We begin with a nanobody of 113 residues, modelled against the YjcQ protein. All the structures and effects on binding that follow come from prediction, not from experiments at the bench.

The target sequence: MAKDDYFKIVYVILKELYGCRKANQRIDLEAISPKRFNVEAGYLLSILEELLENGYVKGFIVKYSKTGKYVMNLEEIEITMNGIEYLQENSKMKQIYEMAKEIKDFIPGM

The starting nanobody: DVQLQASGGGSVQAGGSLRLSCVASQNISGFPNLGWYRQVPGSQRERVALIWGGIPIYAGSVEGRFTISRDNAKNSIYLQMNNLKPEDSAVYYCRAYSGDSYWGQGTQVTVSS

A model of the two together, with the target as the first chain:
Amino acid sequence: MAKDDYFKIVYVILKELYGCRKANQRIDLEAISPKRFNVEAGYLLSILEELLENGYVKGFIVKYSKTGKYVMNLEEIEITMNGIEYLQENSKMKQIYEMAKEIKDFIPGM
Amino acid sequence: DVQLQASGGGSVQAGGSLRLSCVASQNISGFPNLGWYRQVPGSQRERVALIWGGIPIYAGSVEGRFTISRDNAKNSIYLQMNNLKPEDSAVYYCRAYSGDSYWGQGTQVTVSS
Repeated sequence: MAKDDYFKIVYVILKELYGCRKANQRIDLEAISPKRFNVEAGYLLSILEELLENGYVKGFIVKYSKTGKYVMNLEEIEITMNGIEYLQENSKMKQIYEMAKEIKDFIPGM
Repeated sequence: DVQLQASGGGSVQAGGSLRLSCVASQNISGFPNLGWYRQVPGSQRERVALIWGGIPIYAGSVEGRFTISRDNAKNSIYLQMNNLKPEDSAVYYCRAYSGDSYWGQGTQVTVSS
């Protein structure tokens, strides 16, 4: 997968979460699902883990069991102050999103 | 149109175990989201466990006690519930989602202290 896809996904996740925070609403997990981005679920989870590790999001925990990875409280995911700052001050990321938005919006089931 | 049949509920003492089953009327192997929800009268239905594009997701209240799984050959999803607490008493509903939501009829779980 290209690095451009990575940052487009990061931008959309943070933008969706920021919108939810402004509206005082929980995220609809379908809005940031593997199907929304047409990517493998493990890849998306790796992005979420990096966002968590970097302090851009909070509220969930990734765990490992004998049967693989699982996640606790993903519906509680929130953007942090650092995530908002990253989203709003990253000019290269904003530029990537504007190019991707002109191609197509993601809709669940499309 | 998918119909879901939930079963496996019942009464059990605290510390006990139950396994919920949900059988679909047709192939659900391609459904990205399969889950279990529960509802106590007077409260909103809450998500307990979800297979989210193949990744299990759990509410914190059931960590380490509940396990969601699926068997595509049987068109079924399961919820293994261990170390049950009175707070787990509720009607449990299975859900399959692929653009539209399909819900089972619910199965009652009652945990006595």

Residues are numbered sequentially along each chain, without an antibody scheme. The nanobody sits mainly on its CDR2 loop. Its Trp52 nestles among target Leu29, Ile32, Ser33, Pro34, Leu44, Leu48 and Leu74, while its Ile55 and Ile57 meet small or aliphatic side chains nearby. Binder Pro56 and Tyr58 lie along a target strand, making backbone hydrogen bonds with Val71 and, for Tyr58, Asn73.

Around this core, binder Pro32 touches target Lys35, and binder Asn33 and Tyr97 meet target Glu30. Framework residues Arg47 and Glu63 form salt bridges with target Glu75 and Lys63, respectively. Every replacement below is in the binder, and each design is compared with the best design so far.

## Design 1

With Tyr58→Val and Ser98→Glu, the design ranks far worse. Tyr58 lies against target Tyr70 and Met72, whereas Ser98 only grazes target Lys35. Valine offers less surface and glutamate adds a charge, but the model cannot place this variant reliably, so we cannot say which matters.

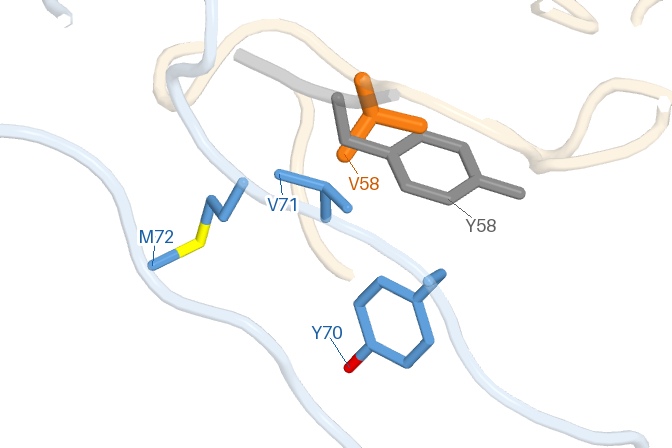
Tyr58→Val beside target Tyr70, Val71 and Met72, with the old side chain in gray, the new one in orange and target residues in blue. Only one of the repeated predictions is pictured each time, with dashes for its possible hydrogen bonds; a bond that most other predictions lack is treated as absent in the text.

## Design 2

Next come Ile57→Phe and Ser98→Tyr, and predicted affinity is much lower. Ile57 rests on target Leu74. An aromatic ring may fit poorly there or at position 98, though no dependable pose emerges to show it.

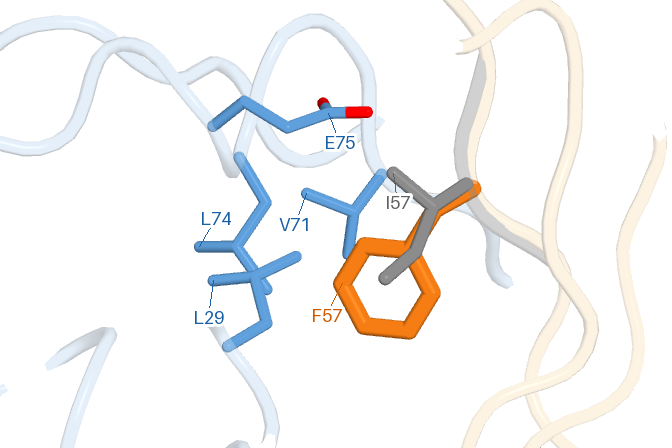
Ile57→Phe among target Leu29, Val71, Leu74 and Glu75.

## Design 3

The predicted effect of Trp52→Glu with Tyr58→Val is strongly negative. The binding mode becomes uncertain. Trp52 covers a largely hydrophobic patch and hydrogen-bonds to the backbone of target Leu29, and burying a carboxylate in its place would plausibly be costly.

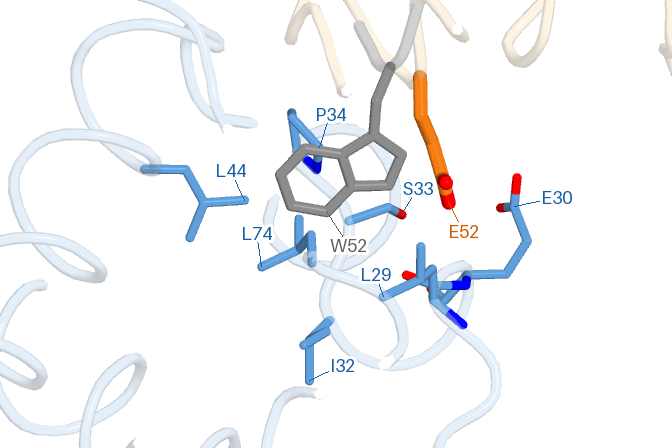
Trp52→Glu with target Leu29, Ile32, Pro34, Leu44 and Leu74.

## Design 4

Pairing Leu50→Ile with Tyr58→Pro underperforms badly in silico. Leu50 only brushes target Leu29, but position 58 pairs with the target's backbone. Proline has no amide hydrogen to donate and may break that pairing, an inference we cannot check without a settled pose.

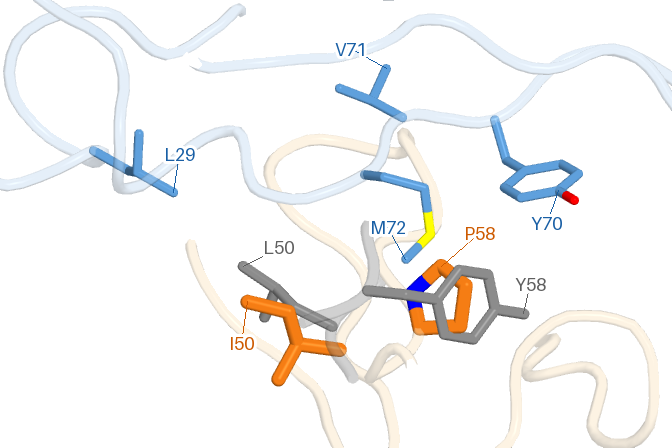
Tyr58→Pro and Leu50→Ile near target Leu29, Tyr70, Val71 and Met72.

## Design 5

Now take Pro32→Glu and Tyr58→Val, which leave the ranking about the same. Glu32 touches target Lys35 as proline does, and Val58 keeps both the tyrosine's packing partners and its backbone bonds. Binder Glu63 gains a hydrogen bond to target Tyr70, and binder Arg95 a salt bridge to target Glu30.

So valine can serve at 58, at least alongside Glu32. That shifts suspicion in designs 1 and 3 toward Glu98 and Glu52, or their combinations with valine.

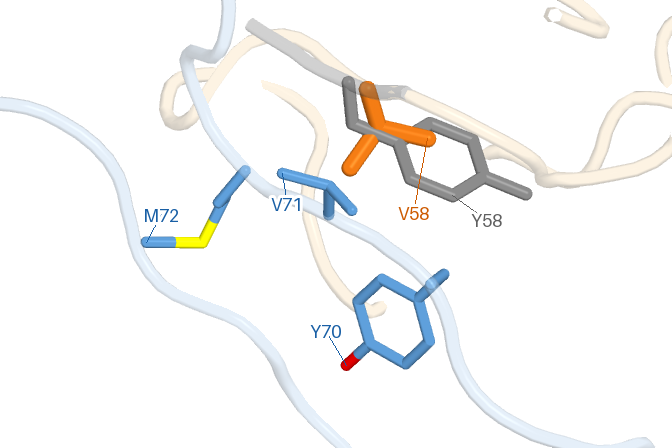
Tyr58→Val against target Tyr70, Val71 and Met72.

## Design 6

Trp52→Glu together with Pro56→Met is expected to reduce affinity sharply. The tryptophan's broad contact surface is gone, as is the proline ring that leans on target Tyr70, and no credible pose remains. Both designs carrying Glu52 fare very poorly, consistent with a patch that disfavors charge.

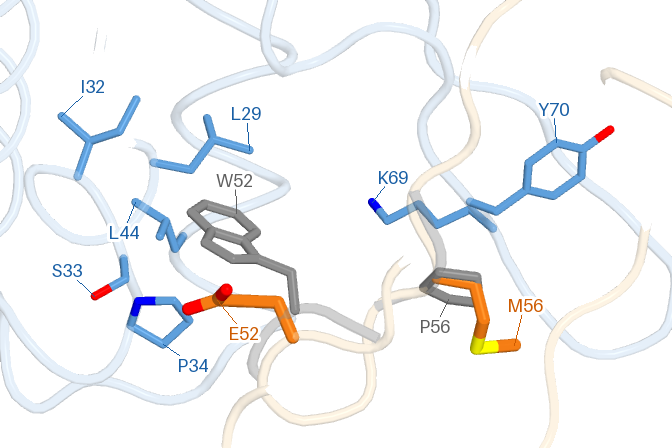
Trp52→Glu and Pro56→Met with target Leu29, Pro34, Leu44, Lys69 and Tyr70.

## Design 7

For Pro56→Met and Tyr58→Leu, predicted affinity is lower. Both replacements are hydrophobic, yet the model is unsure where the binder sits. The original residues flank the strand pairing at target Val71, so shape may count here as well as hydrophobicity.

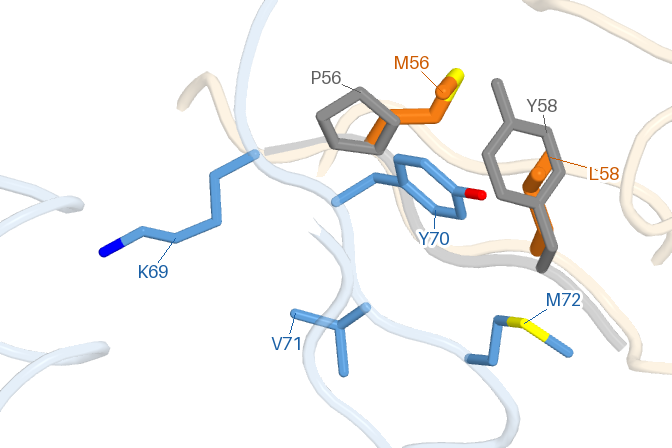
Tyr58→Leu and Pro56→Met along target Lys69, Tyr70, Val71 and Met72.

## Design 8

Combining Ile55→Ser with Tyr58→Phe ranks much worse. Phenylalanine removes only a hydroxyl, whereas serine puts a small polar group where isoleucine meets target Ala41 and Leu45. Serine is the likelier cause, but the replacements come together and yield no trustworthy pose.

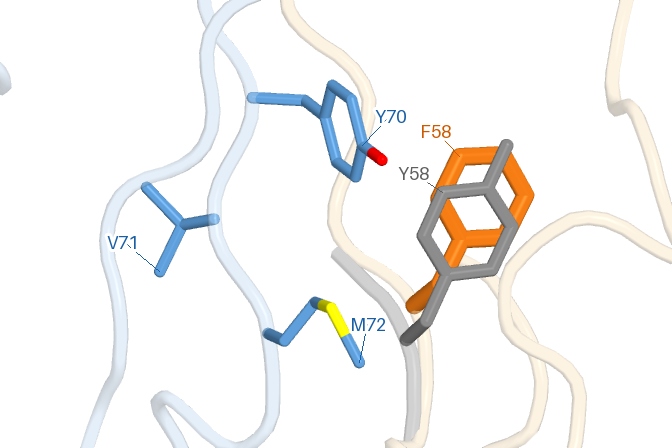
Tyr58→Phe next to target Tyr70, Val71 and Met72.

## Design 9

With Pro32→Lys and Tyr97→Gln, predicted affinity is essentially unchanged. Lys32 has no lasting contact with target Lys35, perhaps because the charges repel, while Gln97 takes over the contact with target Glu30. Binder Trp52 loses its hold on target Leu29 and Ile32, including the hydrogen bond, and binder Arg47 now meets Leu29. This edge of the interface seems adaptable.

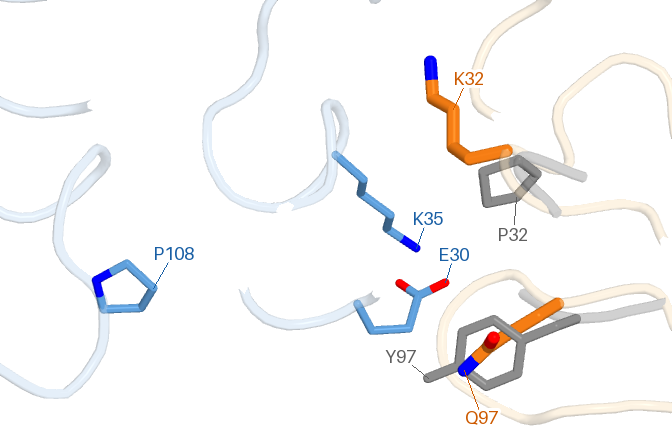
Tyr97→Gln and Pro32→Lys with target Glu30, Lys35 and Pro108.

## Design 10

Asn33→Arg and Pro56→Val have a large negative predicted effect. Asn33 hydrogen-bonds to target Glu30, and arginine could in principle make a salt bridge there. However, no reliable pose supports one, and the valine beside target Tyr70 could equally be responsible.

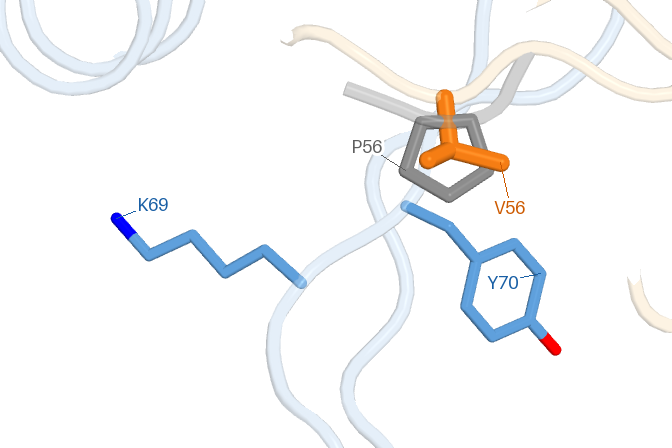
Pro56→Val near target Lys69 and Tyr70.

## Design 11

The pair Leu50→Ile and Ile57→Ser underperforms in silico. The first is a modest change at a marginal contact, while the second removes hydrophobic bulk from beside target Leu74. That loss is a reasonable explanation, although the binder's placement is too uncertain to confirm it.

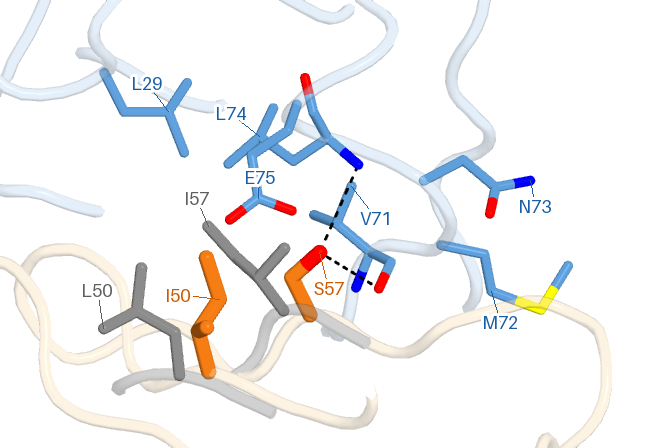
Ile57→Ser and Leu50→Ile around target Leu29, Val71, Leu74 and Glu75.

## Design 12

Pro56→Ala with Tyr97→His ranks worse. Both side chains shrink, one facing target Tyr70 and the other target Glu30. The model offers no convincing complex, and the old contacts alone do not explain the drop.

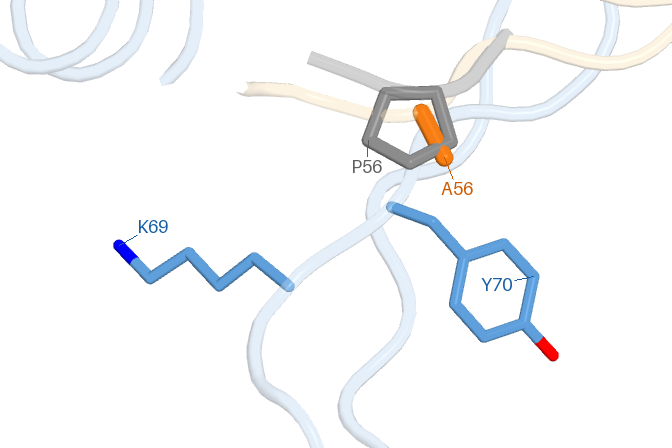
Pro56→Ala beside target Lys69 and Tyr70.

## Design 13

Gly54→Asp and Tyr97→Asp are expected to enhance affinity greatly, and this becomes the best design so far. Position 54 has no stable target contact before or after. Asp97 sits close to target Glu30, a pairing of like charges we would normally avoid.

The surroundings shift, though. Binder Gly99 gains a backbone hydrogen bond to target Lys35, binder Ile57 reaches target Val71, and binder Arg47 meets target Leu29. Trp52 gives up its contacts with target Leu29 and Ile32, and Pro32 no longer holds a steady contact. The gain may reflect this reseating, but neither aspartate's own contacts explain it. Both are carried forward.

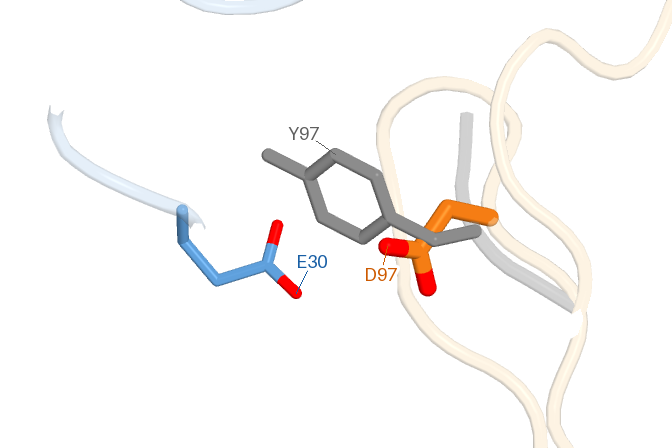
Tyr97→Asp near target Glu30, with the old binder laid onto the new pose.

## Design 14

Adding Pro32→Asp and Leu34→Ile gives higher predicted affinity, so we keep both. Asp32 restores contact with target Lys35, whose positive charge should suit it, and binder Ile55 gains contact with target Ala41. Position 34 stays off the target, so any contribution from it would presumably be indirect.

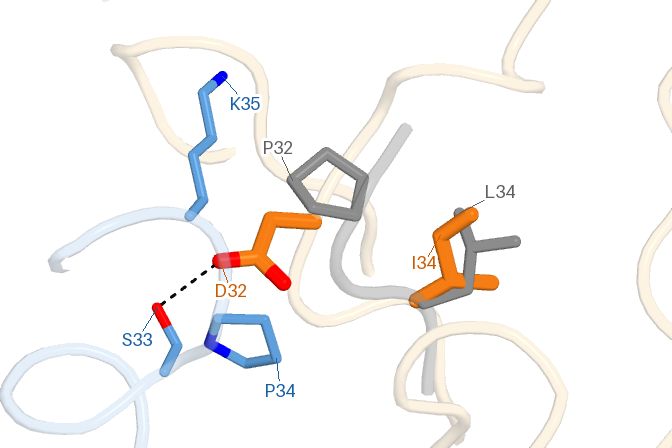
Pro32→Asp and Leu34→Ile by target Ser33, Pro34 and Lys35, with the old binder laid onto the new pose.

## Design 15

The predicted effect of Pro56→Leu and Ile57→Val is negative. Leu56 keeps the backbone bond to target Val71 but loses proline's contact with target Tyr70. Val57 still touches target Val71 and Leu74, with one carbon fewer. Either a poorer fit at 56 or thinner packing at 57 could contribute.

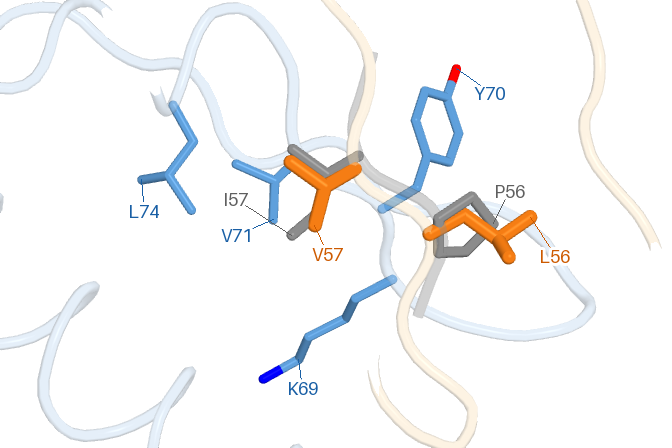
Pro56→Leu and Ile57→Val with target Lys69, Tyr70, Val71 and Leu74.

## Design 16

With Asp32→Tyr and Pro56→Gly, the design outperforms the best design so far in silico, and both replacements stay. Tyr32 still lies against target Lys35, so that contact needs no negative charge, and a ring can suit lysine's long aliphatic stem.

Gly56 keeps the backbone bond to target Val71 and, like leucine, loses the contact with target Tyr70. That packing is therefore dispensable here. Glycine may let the backbone settle more comfortably, but we cannot separate its effect from the tyrosine's.

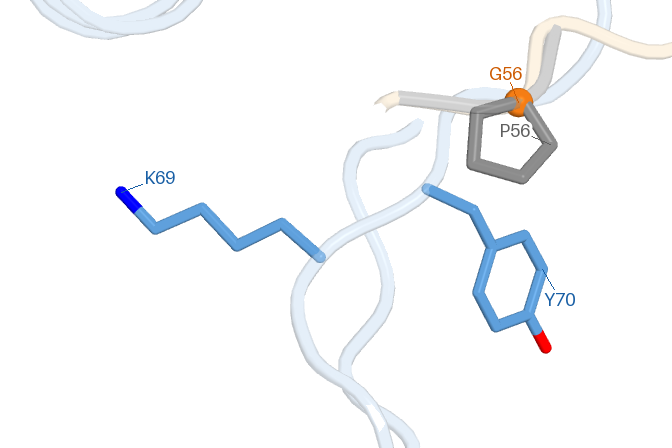
Pro56→Gly alongside target Lys69 and Tyr70.

## Design 17

Predicted affinity is far lower with Ile57→Asp and Tyr58→Ser. The old side chains cover target Val71, Leu74, Tyr70 and Met72, and the new ones are small and polar. Losing that cover probably explains why no clear binding mode survives.

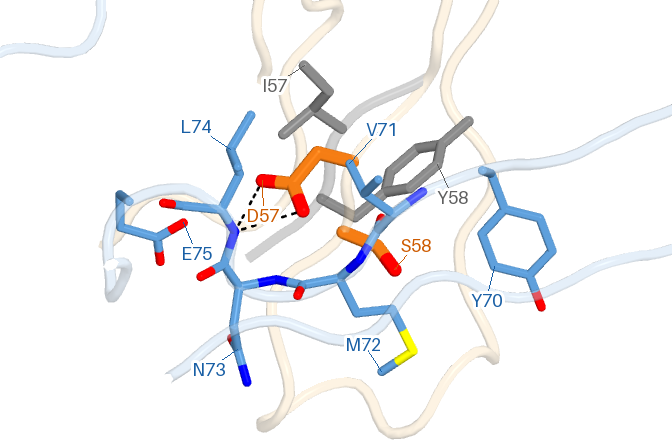
Ile57→Asp and Tyr58→Ser facing target Tyr70, Val71, Met72 and Leu74.

## Design 18

Ile57→Arg with Tyr58→Leu ranks far worse. Leucine keeps position 58 hydrophobic, but arginine brings a long, charged side chain to where isoleucine meets target Val71 and Leu74. The pose is again unresolved, and this spot appears to welcome neither sign of charge.

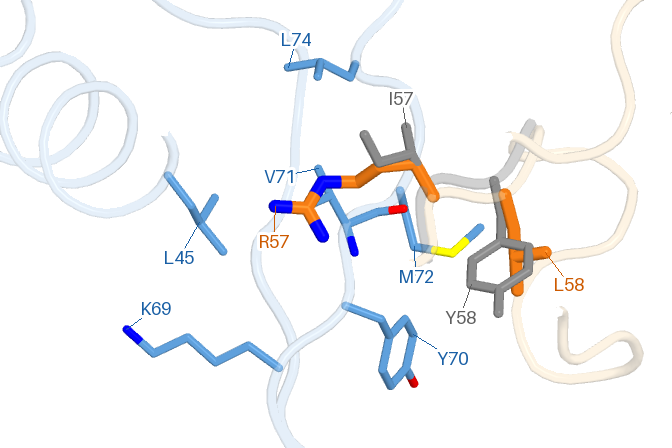
Tyr58→Leu and Ile57→Arg near target Tyr70, Val71, Met72 and Leu74, with the variant laid onto the earlier design's pose.

## What this target wants

The best overall is design 16, which ranks far better than the start and has a confidently predicted interface. It carries Pro32→Tyr, Leu34→Ile, Gly54→Asp, Pro56→Gly and Tyr97→Asp.

Its sequence: DVQLQASGGGSVQAGGSLRLSCVASQNISGFYNIGWYRQVPGSQRERVALIWGDIGIYAGSVEGRFTISRDNAKNSIYLQMNNLKPEDSAVYYCRADSGDSYWGQGTQVTVSS

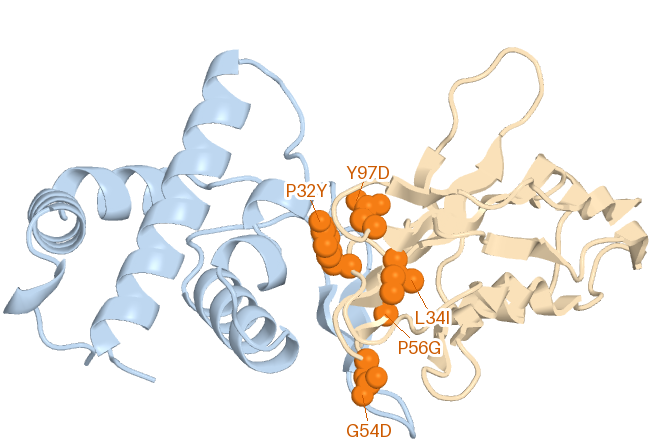
The final complex, with the target in pale blue, the binder in pale orange and side chains that differ from the start as orange spheres.

Because replacements come in pairs, our lessons about single positions are inferences. The predictions favor a hydrophobic CDR2 core: Trp52 over target Pro34, Leu44 and Leu74, Ile55 against target Ala41 and Leu45, and Ile57 against target Val71 and Leu74. They also favor intact backbone pairing from binder positions 56 and 58 to the target strand. Glycine or proline suits 56, and tyrosine suits 58, with valine tolerated in one setting.

The rim allows more variety. Binder position 32 accepts several side chains, with tyrosine against target Lys35 in the best design. Binder Asn33 and Arg95 engage target Glu30, and binder Glu63 pairs with target Lys63. Asp54 and Asp97 are favored as a pair, for reasons that remain unclear.

The predictions argue against charge at binder positions 52 and 57, small polar residues at 55, 57 and 58, proline at 58, and larger side chains at 56 or 98.